The starting design is a 71-residue minibinder with three helices, modelled against a ModE family transcriptional regulator from the Terrabacteria group.

Target sequence: MHFADISPRIKLSLEKPSEQPDAIFGRGVAQLCRGVDRTGSLNKAAKEIGMAYSKAWRIVKHTEEAFAVQLLERNGAHGSTLTADGKALLETYEQLERDVERFAQERLAAIAAEFDR

Starting binder: SSQEEREGQIFNAVATNFVIALHKQGTSEADIERKLKALIKKNHPKQIEDFTDEELSELVKFMVGDILASQ

Backbone model:
């Protein structure tokens, strides 16, 4: 049994237990937040990932409500920026995603080596 | 749902062109927001059909600001 060309793929979501069924901070909202931090615009962030602005807005507002945090604020007269809480949550998600992916790769390699004996 | 995504993209394009055209005509940002809100109430994507008036006002403020920041 050979696993050499197989790689794990992880879809990480952070969740705050609540009555709302879709109360998650996942890759979608993380990509939007990263895009806002880079470009100063939720419209540009949504465009970069092929997402309609109305959907992006709904995702962000739903996440803010579910986590009881503000993610976005106005950047002066125009545009958008991440709040301090938004940046901290985004960086936490991105670090955890990297760590989980690395761990999964290491575990798959170790499991595969056991079967190749 | 590819239909919901397509509806949202069409709405975004219409709103973008609407905001830009009014801005070029010298319409104030407050008036652009008011006019866009009225447009949305008449014809909106399904993704925002359940928005309260307050949520809609907030959406419009961010949307207009984001569009004009791209100019």

Helix 3 supplies most of the interface. Its L59, F62 and M63 lie against a patch built around target Y53 and W57, while its D66 hydrogen-bonds to target Y53 and S80 and the backbone of L42 and N43. Helix 1 reaches target G50, A52 and K55, and the loop before helix 3 runs past target S54 and R58.

All structures here are computed, and every effect reflects a rating of the modelled interface rather than a measurement. Each round applies a swap to the baseline, the best design so far.

## Round 1: M63Y

What does M63Y, in helix 3, do to the starting design?

It is predicted to be tolerated, and the baseline stays as it is. Methionine and tyrosine both rest against target Y53 and hydrogen-bond to it through their backbone, so the ring appears to add little.

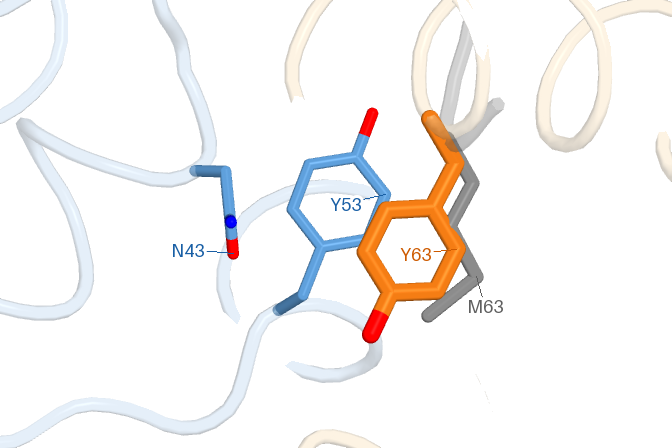
M63Y beside target N43 and Y53, with the old side chain gray, the new one orange and target residues blue. These views use one predicted model apiece and draw its polar contacts as dashes; the discussion ignores those that don't recur across predictions.

## Round 2: S70E

How does S70E, near the end of helix 3, fare?

Predicted binding is stronger, and the swap enters the baseline. Serine only grazes target S41 and K44. Glutamate hydrogen-bonds to target S41 and N43, lies against N43 and K44, and forms a salt bridge with K47. Its greater reach and negative charge probably suit this polar, lysine-bearing surface.

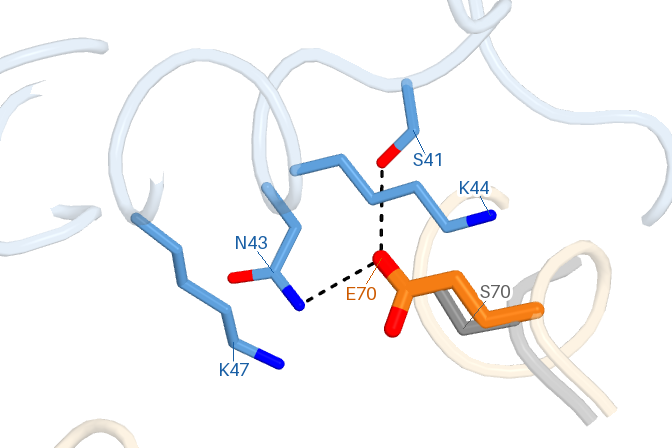
S70E with target S41, N43, K44 and K47.

## Round 3: N12L

What follows when N12L puts leucine into helix 1?

The swap is predicted to be damaging and is dropped. Asparagine sits loosely near target N43, K47 and Y53, whereas leucine settles against N43. Elsewhere, binder E5 loses its hydrogen bond to the backbone of target A52, and binder D50 its salt bridge with target R58. These losses may outweigh the new packing.

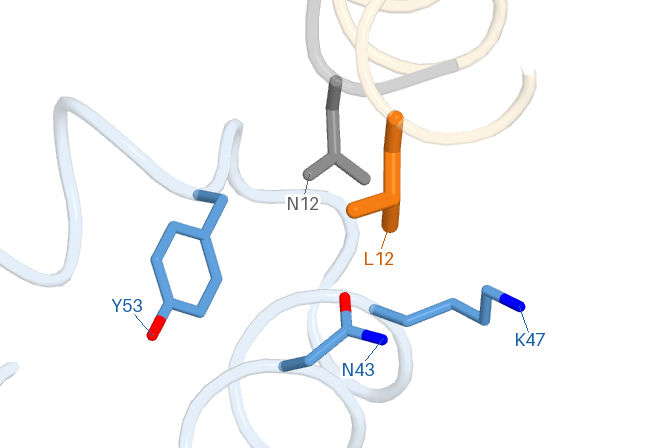
N12L with target N43, K47 and Y53.

## Round 4: D66R

D66R reverses a charge in helix 3. What is the effect?

Predicted binding is far weaker, so D66 stays. The aspartate nestles against target S41, L42, N43 and Y53, hydrogen-bonding to nearby backbone and to the Y53 and S80 side chains. The arginine variant cannot be placed reliably, so its contacts are unknown. A long, positive side chain is plausibly a poor match for a site that holds a short hydrogen-bond acceptor.

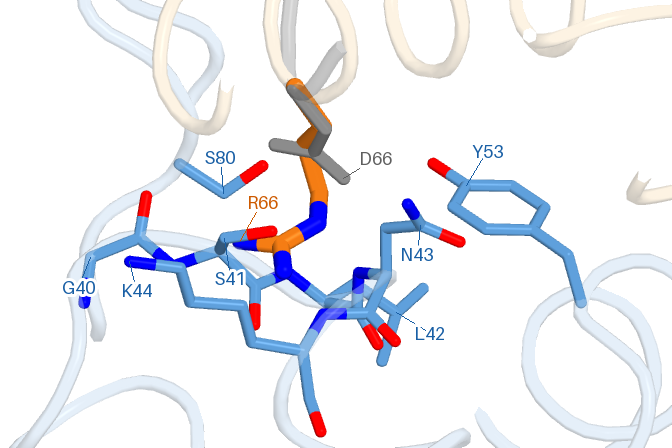
D66R laid onto the earlier design's pose, near target S41, L42, N43, Y53 and S80.

## Round 5: E5V

What comes of E5V, early in helix 1?

It is predicted to be advantageous and joins S70E in the baseline. Glutamate hydrogen-bonds to the backbone of target A52, while valine merely skims target G50, so the local contacts do not explain the gain. The benefit may be indirect, since binder N12 now hydrogen-bonds to the backbone of target M51 and Y53.

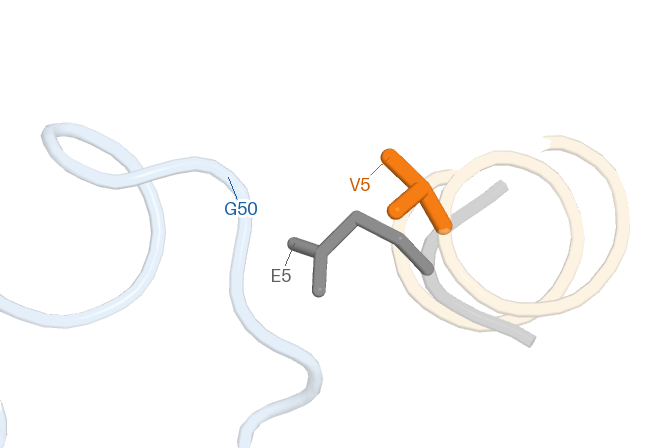
E5V near target G50, with the old binder laid onto the new pose.

## Round 6: E70S

With V5 in place, what happens when E70S restores the original serine?

Predicted binding weakens, and the baseline keeps E70. The glutamate's hydrogen bonds to target S41 and N43 disappear, leaving serine in only faint contact with S41 and K44. As in round 2, reach seems to matter here.

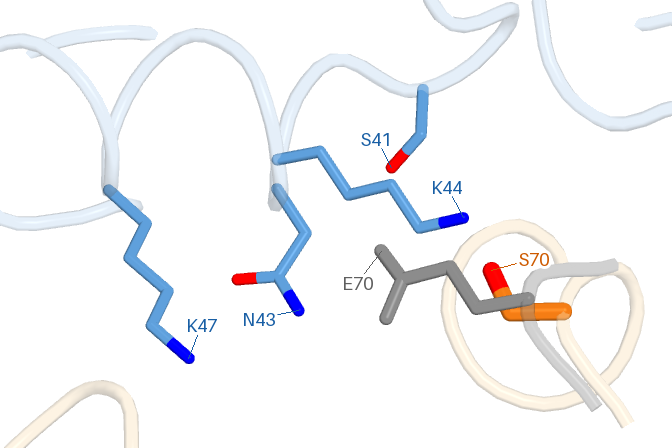
E70S with target S41, N43, K44 and K47.

## Round 7: F62W

How does the design respond to F62W, a larger aromatic in helix 3?

Predicted binding is much stronger, and the baseline becomes E5V+F62W+S70E. In the preceding baseline, phenylalanine lies against target Y53, W57 and R74. Tryptophan keeps W57 and R74 and also covers target K61, L72 and E73. Binder T16 and I67 pick up contacts with target N43 as well. Fuller engagement of the surface around W57 and R74 may account for the gain.

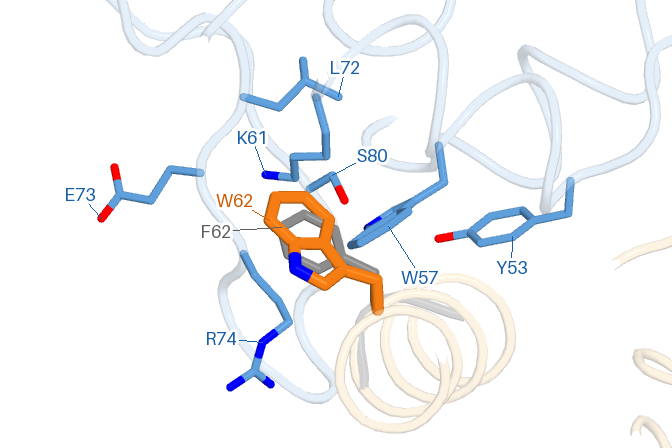
F62W among target Y53, W57, K61, L72, E73 and R74.

## Round 8: D66L

What does D66L, with a similar shape but no charge, produce?

It is predicted to be severely damaging and is set aside. Leucine touches target N43, but its side chain cannot make the aspartate's hydrogen bonds to target L42, Y53 and S80. Shape alone appears insufficient at this site.

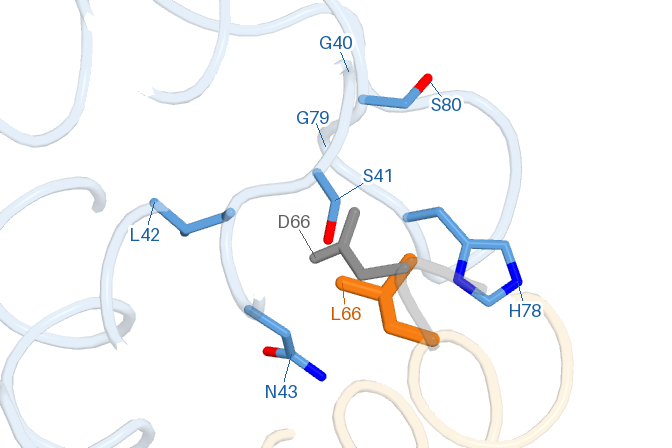
D66L with target S41, L42, N43 and S80.

## Round 9: D66N

And what about D66N, which turns the acid into an amide?

Here too predicted binding is far weaker, and D66 remains. Asparagine still hydrogen-bonds to target S80 and the L42 backbone, but loses the bonds to Y53 and the S80 backbone. An amide is neutral and replaces an accepting oxygen with a donor group, which suggests that the site depends on the full carboxylate.

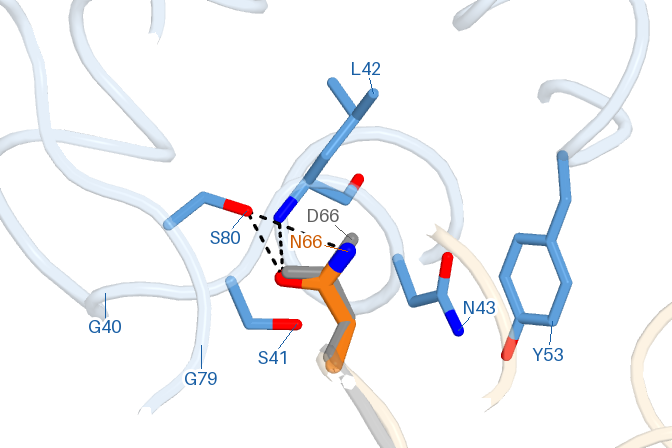
D66N with target S41, L42, N43, Y53 and S80.

## Round 10: E49A

What is the result of E49A, in the loop before helix 3?

Predicted binding is essentially unchanged, and the baseline holds. Glutamate only brushes target R58, and alanine has no consistent contact, so there seems to be little to lose.

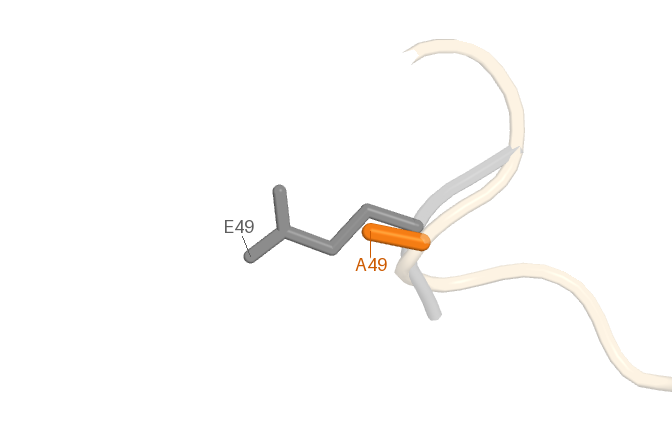
E49A, with no target residue close enough to draw.

## Round 11: W62D

W62D trades a large ring for a small acid. How does it compare?

The swap is predicted to be tolerated, though W62 stays in the baseline. Aspartate gives up the packing against target K61, L72 and E73, but hydrogen-bonds to target W57 and forms a salt bridge with R74. Salt bridges also appear between binder E58 and target K61, and between binder D66 and target R74. Polar contacts apparently make up for the lost surface, so bulk is not the only way to serve this site.

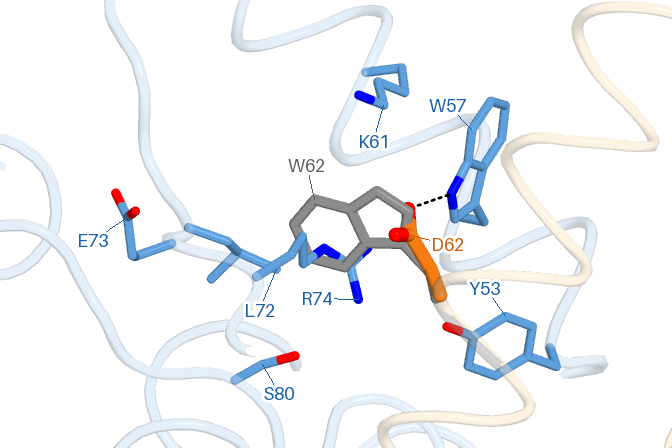
W62D among target W57, K61, L72, E73 and R74.

## Round 12: T16E

What does T16E, a new charge in helix 1, bring?

Predicted binding stays about level, and the swap is not kept. Both residues hydrogen-bond to target N43, and glutamate adds a salt bridge with target K47. Surface salt bridges compete with water, which may be why this one brings no clear gain.

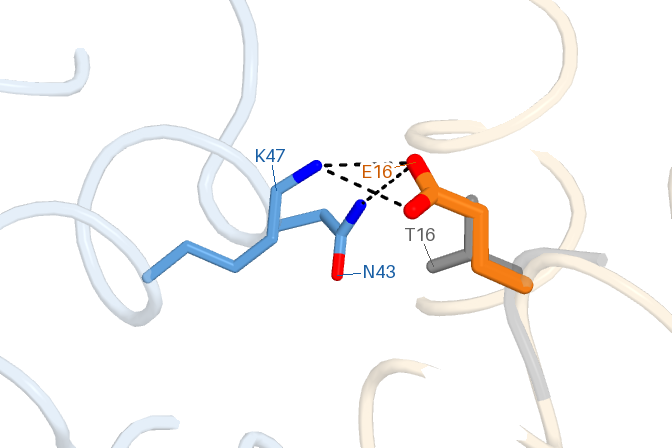
T16E with target N43 and K47.

## Round 13: L59M

How does L59M, in helix 3, affect the design?

It is predicted to be tolerated, leaving the baseline unchanged. Methionine covers target Y53, S54 and W57 just as leucine does, so either nonpolar side chain seems adequate.

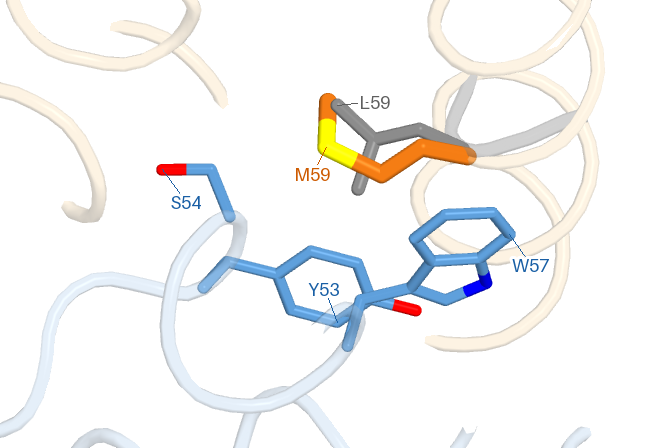
L59M with target Y53, S54 and W57.

## Round 14: M63Y

What does M63Y do on the E5V+F62W+S70E baseline?

This time it is predicted to be damaging, and M63 stays. Tyrosine keeps methionine's contacts with target Y53 and also reaches target N43, while binder T16 and I67 lose their hold on N43. The ring may displace these contacts, which the starting design lacks. A swap that is neutral in one background can carry a cost in another.

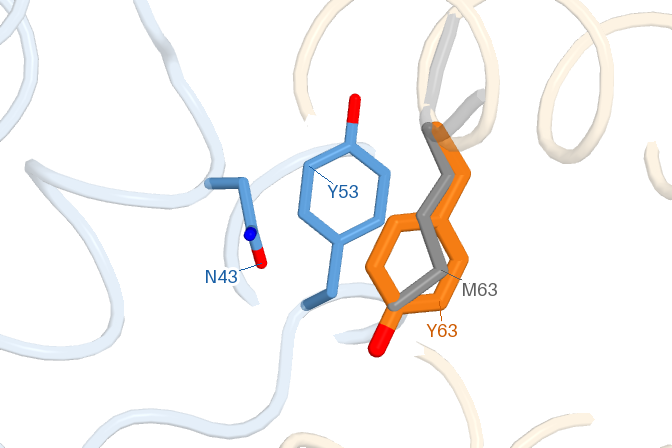
M63Y with target N43 and Y53.

## Round 15: E29I

What follows from E29I, in helix 2?

Predicted binding hardly moves, and the baseline keeps E29. Both side chains sit at the fringe of the interface, scarcely meeting target A77, which probably leaves their chemistry little influence.

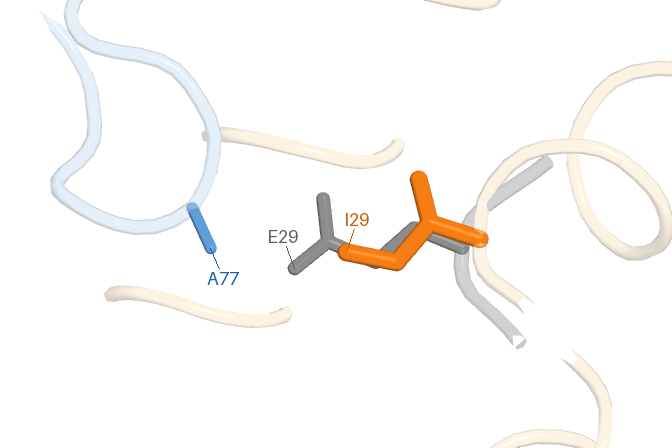
E29I near target A77.

## Round 16: D66Y

How does D66Y, with a ring and a hydroxyl, fare?

Predicted binding is much weaker, and the swap is discarded. Tyrosine leans on target N43 and Y53 but reproduces none of the aspartate's hydrogen bonds. The backbones of binder W62 and M63 also lose their bonds to target Y53, suggesting that the disturbance spreads along the helix.

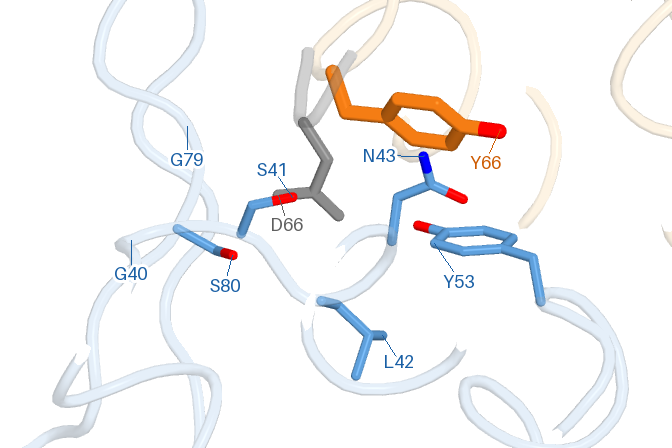
D66Y with target S41, L42, N43, Y53 and S80.

## Round 17: E70A

What happens with E70A, which trims the side chain to a methyl group?

It is predicted to be damaging, so E70 is retained. Glutamate hydrogen-bonds to target S41, N43 and the K44 backbone, while alanine hardly reaches K44. This baseline shows no salt bridge from binder E70 to target K47, so the glutamate's value probably lies largely in hydrogen bonding and packing.

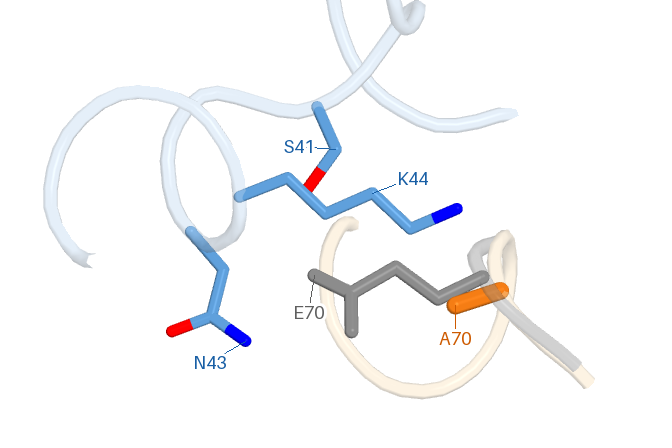
E70A with target S41, N43 and K44.

## Round 18: E49V

What does E49V, a branched nonpolar residue in the loop, change?

Predicted binding is about the same, and the baseline stands. Valine, like glutamate, makes only glancing contact with target R58, consistent with the neutral result for alanine.

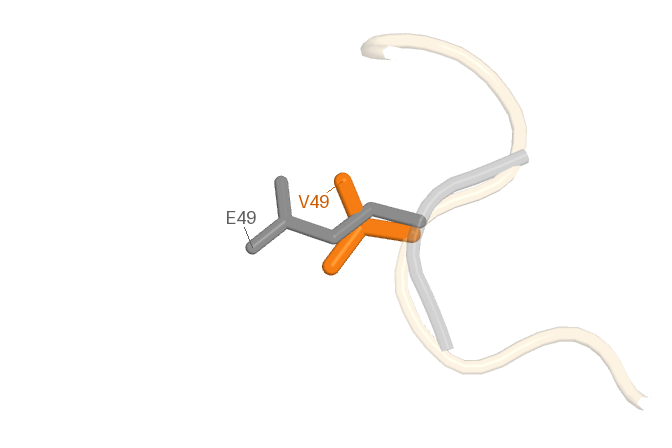
E49V, with no target residue close enough to draw.

## The resulting design

The best design overall is E5V+F62W+S70E. Its predicted binding is far stronger than that of the starting design, and its interface is modelled with confidence.

Final binder: SSQEVREGQIFNAVATNFVIALHKQGTSEADIERKLKALIKKNHPKQIEDFTDEELSELVKWMVGDILAEQ

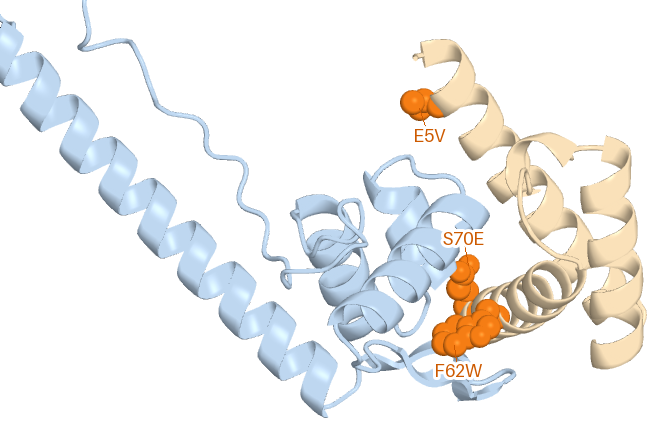
The final complex, with the target pale blue, the binder pale orange and the side chains changed by E5V+F62W+S70E as orange spheres.

## What the target wants

The predictions favor a binder anchored through helix 3, above all by an aspartate at position 66 that hydrogen-bonds to target L42, Y53 and S80. Arginine, leucine, tyrosine and even asparagine are predicted to be severely damaging there. At binder position 70, they favor a glutamate that reaches target S41, N43 and K44.

Binder position 62 faces target W57 and R74, where tryptophan is predicted to do much better than phenylalanine, and aspartate about as well as tryptophan, apparently through polar contacts. Leucine or methionine suits binder position 59, and methionine is the safer choice at 63, both lying against target Y53. In helix 1, the predictions favor valine over glutamate at position 5 and asparagine at 12, while binder positions 16, 29 and 49 accept the swaps tried without benefit.

The changes they disfavor are replacing binder D66, shortening E70 to serine or alanine, putting leucine at 12, and putting tyrosine at 63 once its neighbours engage target N43.